Biochemist: The target is a BadF/BadG/BcrA/BcrD ATPase family protein from Bacillaceae.

Target sequence: MIAHAALLKGEDGILTISGTGSISVGINKDLQCACGGWGHILGDEGSGYWIALQAFIQMCREDDYGLPVSPLSKEILEKLHYYNIPEIKKFVYSASKGEIASFVPIVVDQASKGNELAQIILIKAGEHLAQTTLSVYKKCHFHDNIKVAAKGSILTNIPLVRDTFVKTIKKYKPDTTFILKDTSSTLGCYYLALKSMNKES

Starting nanobody, numbered sequentially: EVQLLESGGGLVQPGGSLRLSCAASGRSISESYMAWFRQAPGKERELVSEIYYGGFKKYADSVKGRFTISRDNSKNTLYLQMNSLKPEDTAVYYCNALLLEGGIFGSYWGQGTLVTVSS

Here is the predicted structure of the unmutated complex.
Amino acid sequence: MIAHAALLKGEDGILTISGTGSISVGINKDLQCACGGWGHILGDEGSGYWIALQAFIQMCREDDYGLPVSPLSKEILEKLHYYNIPEIKKFVYSASKGEIASFVPIVVDQASKGNELAQIILIKAGEHLAQTTLSVYKKCHFHDNIKVAAKGSILTNIPLVRDTFVKTIKKYKPDTTFILKDTSSTLGCYYLALKSMNKES
Amino acid sequence: EVQLLESGGGLVQPGGSLRLSCAASGRSISESYMAWFRQAPGKERELVSEIYYGGFKKYADSVKGRFTISRDNSKNTLYLQMNSLKPEDTAVYYCNALLLEGGIFGSYWGQGTLVTVSS
Repeated sequence: MIAHAALLKGEDGILTISGTGSISVGINKDLQCACGGWGHILGDEGSGYWIALQAFIQMCREDDYGLPVSPLSKEILEKLHYYNIPEIKKFVYSASKGEIASFVPIVVDQASKGNELAQIILIKAGEHLAQTTLSVYKKCHFHDNIKVAAKGSILTNIPLVRDTFVKTIKKYKPDTTFILKDTSSTLGCYYLALKSMNKES
Repeated sequence: EVQLLESGGGLVQPGGSLRLSCAASGRSISESYMAWFRQAPGKERELVSEIYYGGFKKYADSVKGRFTISRDNSKNTLYLQMNSLKPEDTAVYYCNALLLEGGIFGSYWGQGTLVTVSS
């Protein structure tokens, strides 16, 4: 099976995906590698689920410290139709991964309005995705002039995540070419590679 | 063609101030990640300060409270205000921008401007 270079138009490289969950997959000739893809309990650092979860965790800290309800917490409470932070517990422990990840737009909106914690959450997400990608660089024995394709709404639609992802990788691998264009053939080759490595979520 | 041109370096005594400019041409920098780096002789280039999409700013610990990064979108220019300068701040200062075009990132660097802090 070719874990096919349609990921990268017939070339070796890395595909990093961040949507509800996250994973990085590398193809270096005959070698196929994956890092991440452990799911929301064991991993998914930098995914939509992870981002939203950090916002919920911050709400808990606000309540623990007796702080005023922040604009970020207020927007989350309004979406949930809740009045008090402690009420989020019943939602978070019963919600699906996708339902939790649906709160990412609130974090993004707050970051665009200058909320520093929201900005830090998104930057840390980009750093985590970059670290997972750099782990694939090592595991797949990449050397020079590697293409990294980025997929999924978290990486392609959130500038703080996207820019942090790129700058963090370039710090260690400055010759990397980054591709953020969406191609459906790339996604198909990625799924075939995941199935061959038994890491499909 | 994107170009970044630094200016404002020079010789200054300890405790003095300088303002570096990075004029961009070819593309708007208004929503781009931009950064200042510096490289002292014989040392690796290090990150000094950065400004993200949406205006979030970060500083290296060694310059916090002394340096201020800012951006003037009407002049398409990035600035670094450097106050309370120390001999350790002596370096060539470089401007960096990450610009996205057509789904591909370009990483752009200026030629650098020398800052010398000495008596």

Every structure and binding outcome here is computed, not measured.

What does L100R in the nanobody's CDR3 do?

Structural biologist: Computed binding goes down. Leucine rests against target R162. Arginine gains a hydrogen bond to the target's L180 backbone, but brings positive charge near R162, and repulsion probably outweighs the gain.

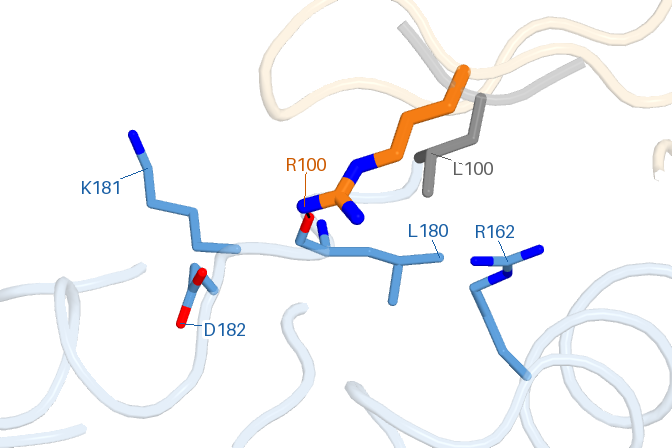
L100R near target R162 and L180, with the old side chain gray, the new one orange and target residues blue. Only one of the repeated predictions is pictured each time, with dashes for its possible hydrogen bonds; a bond that most other predictions lack is treated as absent in the text.

Biochemist: What about Y52F in CDR2?

Structural biologist: It is predicted to bind better and becomes the baseline for subsequent substitutions. Both rings contact target I123, L160 and K167, but phenylalanine gives up a hydrogen bond to K167. Perhaps that bond does not repay the cost of taking the hydroxyl out of water.

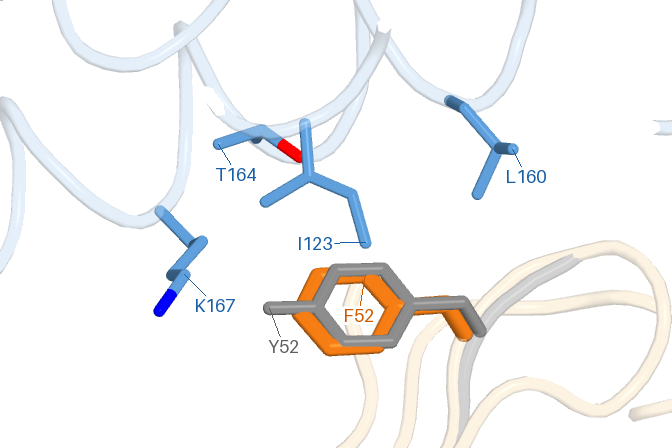
Y52F beside target I123, L160 and K167.

Biochemist: And Y33I/L98T/G103H/F105Y, across CDR1 and CDR3?

Structural biologist: Computed binding falls sharply. In the baseline, these positions touch target R162, D163, V166, K167 and L180. The candidate cannot be placed reliably, so its contacts are unknown, and no single substitution can be blamed.

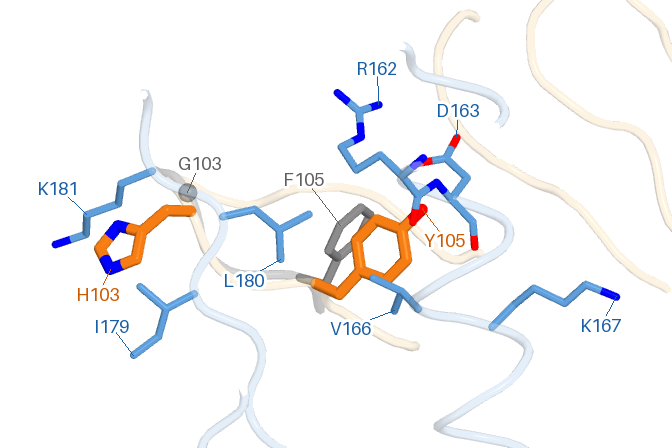
F105Y and G103H overlaid on the baseline pose, near target R162, V166 and L180.

Biochemist: How does S107E in CDR3 fare?

Structural biologist: It is computed to be favorable and joins the baseline. Serine already touches target K170. Glutamate keeps that contact and adds a salt bridge, the likely source of the gain.

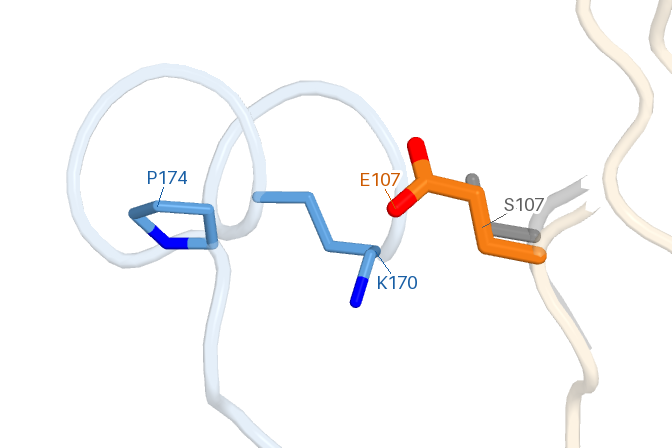
S107E with target K170 and P174.

Biochemist: What happens with F56Y in CDR2?

Structural biologist: Predicted binding is about the same, so phenylalanine stays. Either ring lies against target E116, Q119, I120 and I123, and the hydroxyl finds no new partner.

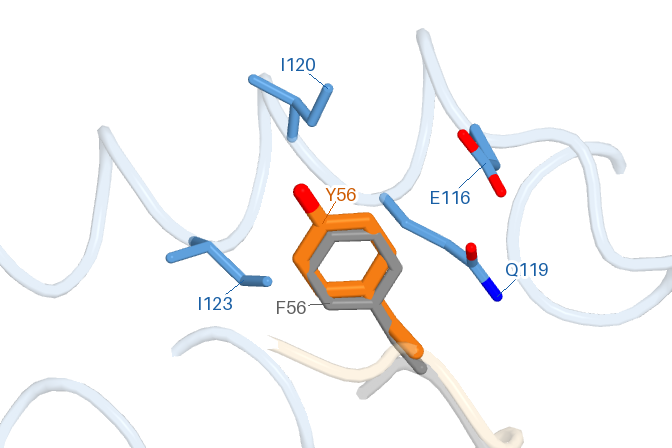
F56Y beside target E116, Q119, I120 and I123.

Biochemist: And G54F, in the same loop?

Structural biologist: This candidate is predicted to bind far worse. Glycine only grazes target Q119, whereas phenylalanine reaches A111, S112 and L160. Those added contacts do not explain the loss, though this loop may depend on glycine's backbone freedom.

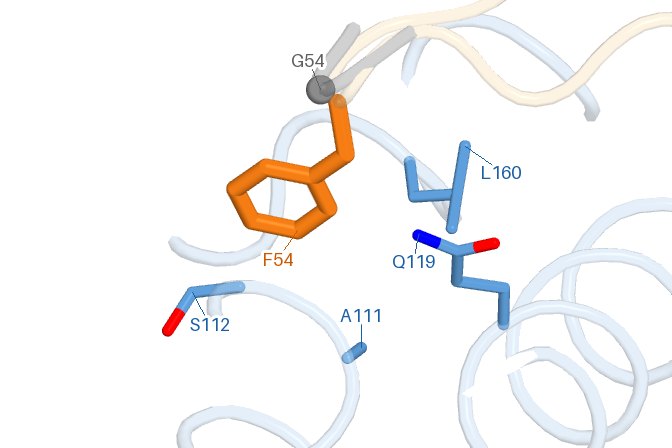
G54F with target A111, S112, Q119 and L160.

Biochemist: What about Y33L/F52E/Y53F/F56I, across CDR1 and CDR2?

Structural biologist: The set is computed to be strongly unfavorable, with no dependable placement on the target. The baseline's rings cover a surface that includes target I120, I123, P159 and L160. Removing aromatic surface and putting a charge beside these nonpolar residues could both hurt, but their effects cannot be separated.

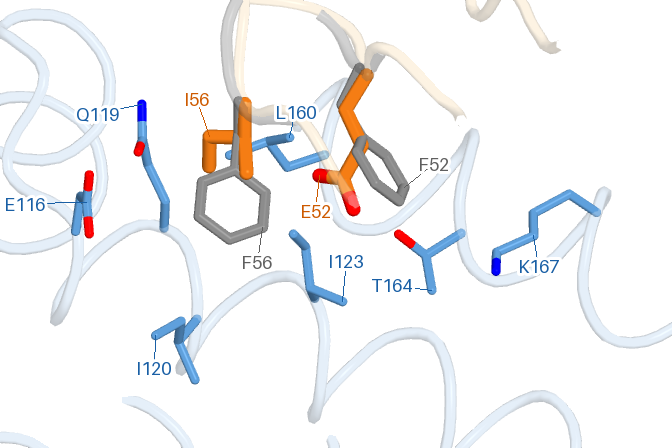
F52E and F56I overlaid on the baseline pose, near target I120, I123, L160 and K167.

Biochemist: What does L98F do in CDR3?

Structural biologist: Computed binding goes down steeply. Leucine touches target V166 and K167, and phenylalanine keeps both while adding K170. The contacts alone give no reason, but a larger, rigid ring may fit poorly against this helix.

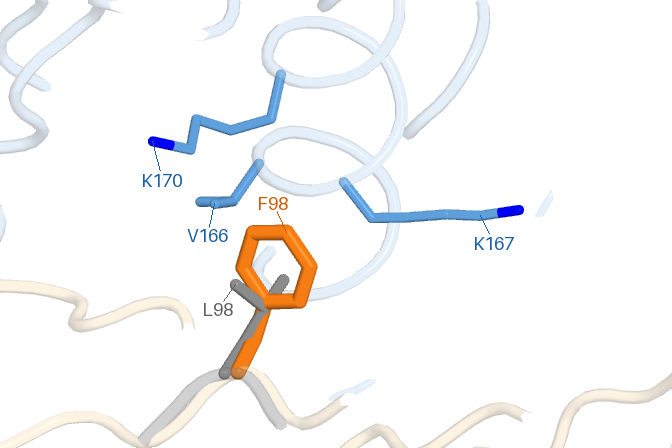
L98F beside target V166, K167 and K170.

Biochemist: And Y53M in CDR2?

Structural biologist: It is predicted to bind much worse. Both residues contact target P159, so no lost partner accounts for it. Aromatic rings often stack well on proline, and flexible methionine may be a poorer match.

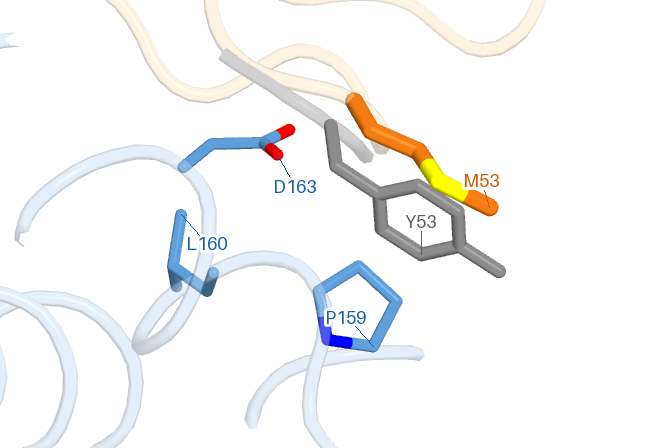
Y53M with target P159, L160 and D163.

Biochemist: How about Y33D/E50Q/I104Y/F105Y, spanning all three CDRs?

Structural biologist: Computed binding drops a long way, and the binding geometry is uncertain. E50Q removes the charge that pairs with target K167, while Y33D replaces a ring beside target D163 with a like charge. Either could hurt, as could changing binder I104, which skims target F178, or binder F105, which contacts target R162, V166, F178 and L180.

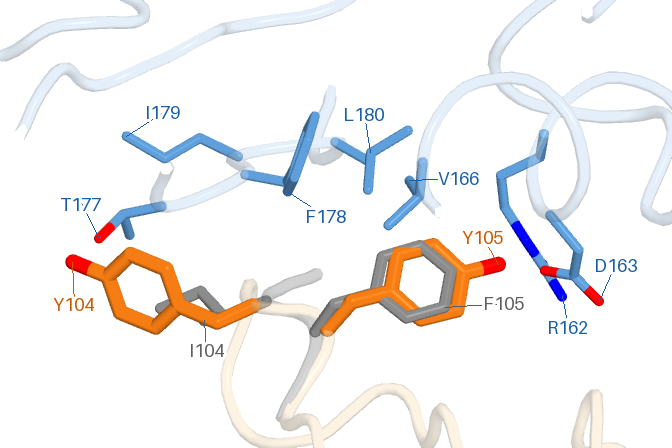
F105Y and I104Y overlaid on the baseline pose, near target R162, V166, F178 and L180.

Biochemist: What comes of F105V in CDR3?

Structural biologist: Computed binding goes up, and valine enters the baseline. It loses the ring's contacts with target R162 and L180, keeps V166 and F178, and gains a backbone-to-backbone hydrogen bond with F178. A smaller, beta-branched residue may let the loop lie closer along that target strand.

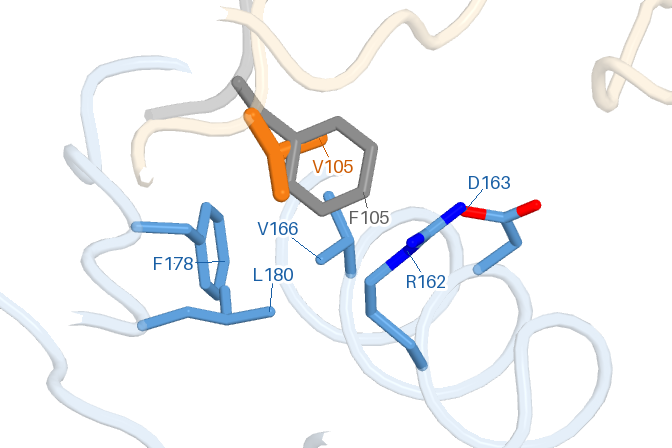
F105V among target R162, V166, F178 and L180.

Biochemist: And E31N/Y53P/G54F/F56Y, in CDR1 and CDR2?

Structural biologist: This candidate is predicted to bind better, and all four substitutions carry forward. Binder N31 brushes target P159, R162 and D163, where glutamate had no stable contact. Binder P53 keeps target P159 and adds L160 and D163. Binder F54 reaches target V108, A111, S112 and L160, with a backbone hydrogen bond to Q119, while position 56 keeps its partners. Elsewhere, binder Y33 gains a backbone hydrogen bond to target D163, and binder V105 shifts its packing from target F178 to R162.

G54F alone is computed to be very unfavorable, so context evidently matters. Proline may shape the loop to accommodate the ring, but no candidate isolates that effect.

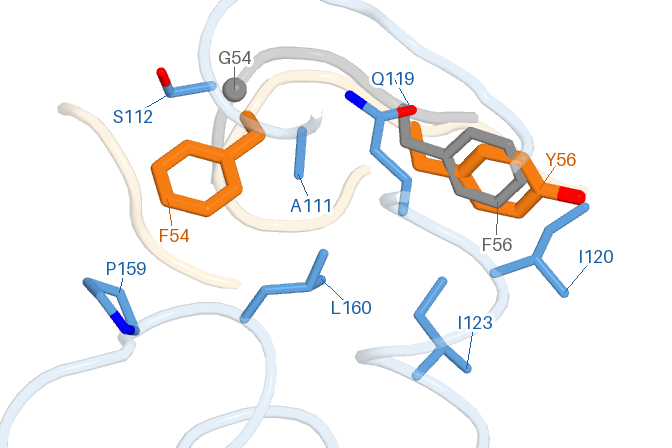
F56Y and G54F with target A111, S112, Q119, I123 and L160.

Biochemist: What does Y33F do in CDR1?

Structural biologist: Computed binding hardly moves, so tyrosine remains. Both rings contact target D163 and K167, the backbone hydrogen bond to D163 persists, and binder V105 regains packing against target F178. The hydroxyl appears dispensable.

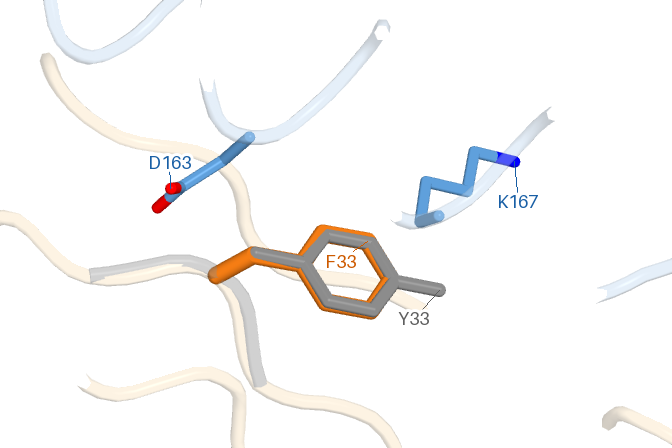
Y33F beside target D163 and K167.

Biochemist: And F54Y in CDR2?

Structural biologist: It is predicted to bind about equally well, and the baseline stands. Tyrosine loses target V108 but retains A111, S112, L160 and the backbone hydrogen bond to Q119, which suggests that either ring serves.

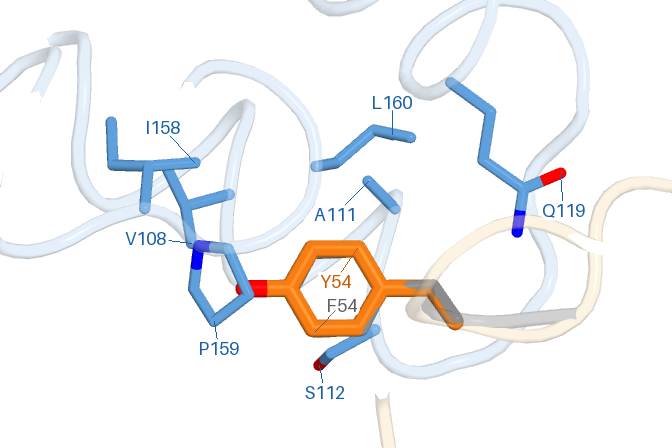
F54Y with target V108, A111, S112, Q119 and L160.

Biochemist: How does F54L/G55Y/G103Y/E107V fare, across CDR2 and CDR3?

Structural biologist: It is computed to be highly unfavorable. Binder L54 loses target V108 and L160, and binder V107 touches target K170 without the salt bridge. Position 55 has no lasting contact before or after. Binder Y103 adds target I179 and K181, and binder V105 adds packing against target F178 and L180. The losses, or the cost of replacing two glycines, plausibly outweigh these gains.

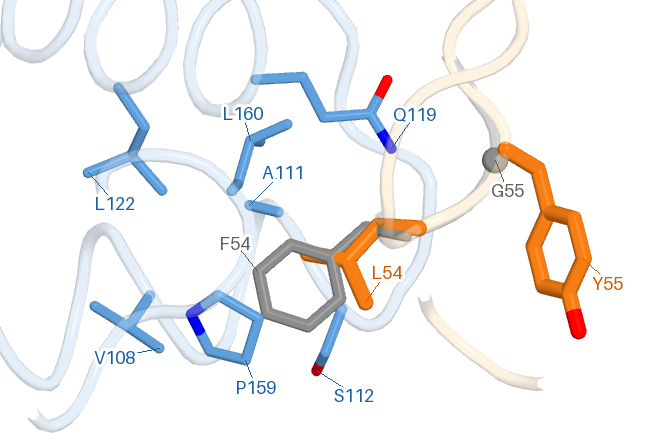
F54L and G55Y near target V108, A111, S112 and L160.

Biochemist: What about G103W in CDR3?

Structural biologist: Predicted binding is essentially unchanged, and glycine stays. Both residues make the same main-chain hydrogen bond with target L180, which needs no side chain, and the indole adds no contact.

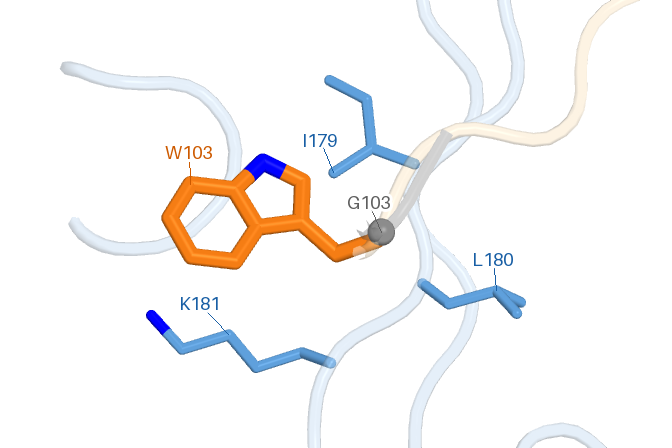
G103W beside target I179, L180 and K181.

Biochemist: And Y56N in CDR2?

Structural biologist: Computed binding goes down. Tyrosine spans target E116, Q119, I120 and I123, whereas asparagine reaches only I123. The small polar side chain probably covers too little of this helix.

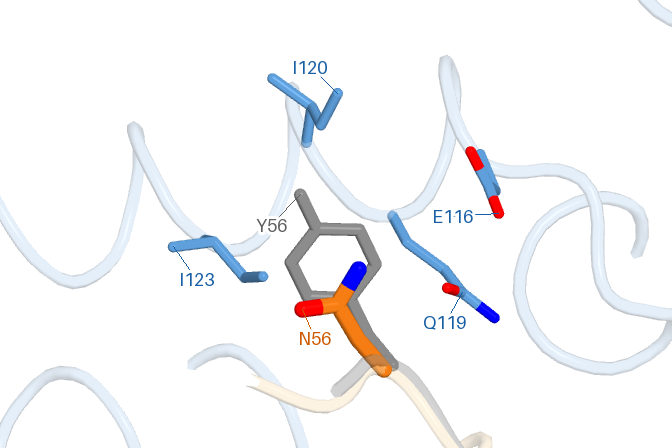
Y56N with target E116, Q119, I120 and I123.

Biochemist: Which design comes out best overall?

Structural biologist: The one carrying E31N/Y52F/Y53P/G54F/F56Y/F105V/S107E. It is predicted to bind far better than the starting nanobody, and its interface is modelled with confidence.

Final sequence: EVQLLESGGGLVQPGGSLRLSCAASGRSISNSYMAWFRQAPGKERELVSEIFPFGYKKYADSVKGRFTISRDNSKNTLYLQMNSLKPEDTAVYYCNALLLEGGIVGEYWGQGTLVTVSS

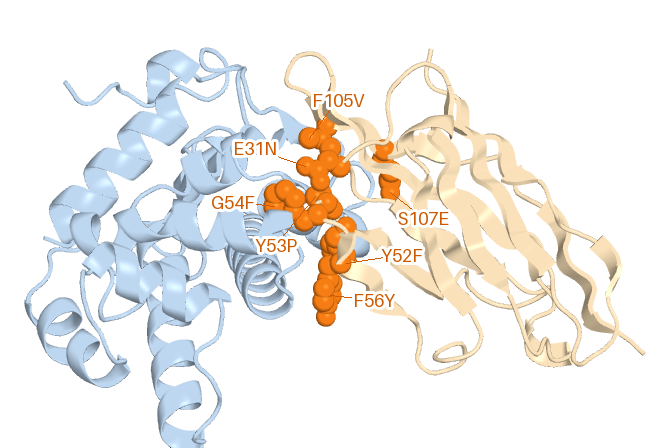
The whole final complex, with the target pale blue, the binder pale orange and side chains that differ from the start as orange spheres.

Biochemist: So what does this target want from a binder?

Structural biologist: The predictions favor a ring-rich CDR2 over the target helices bearing A111, I123 and L160. That means phenylalanine at binder position 52 and phenylalanine or tyrosine at 54 and 56, although the ring at 54 appears in a favorable candidate only alongside binder N31, P53 and Y56.

They also favor an aromatic residue at binder position 33 against target D163 and K167, and glutamates at 50 and 107 opposite target K167 and K170. In CDR3, leucines suit positions 98 and 100, while positions 103 and 105 hydrogen-bond to the backbone of target L180 and F178. Valine is preferred to phenylalanine at 105, and 103 accepts glycine or tryptophan.

The predictions argue against positive charge at binder position 100 beside target R162, phenylalanine at 98, methionine at 53, asparagine at 56, and a ring at 54 without the accompanying substitutions.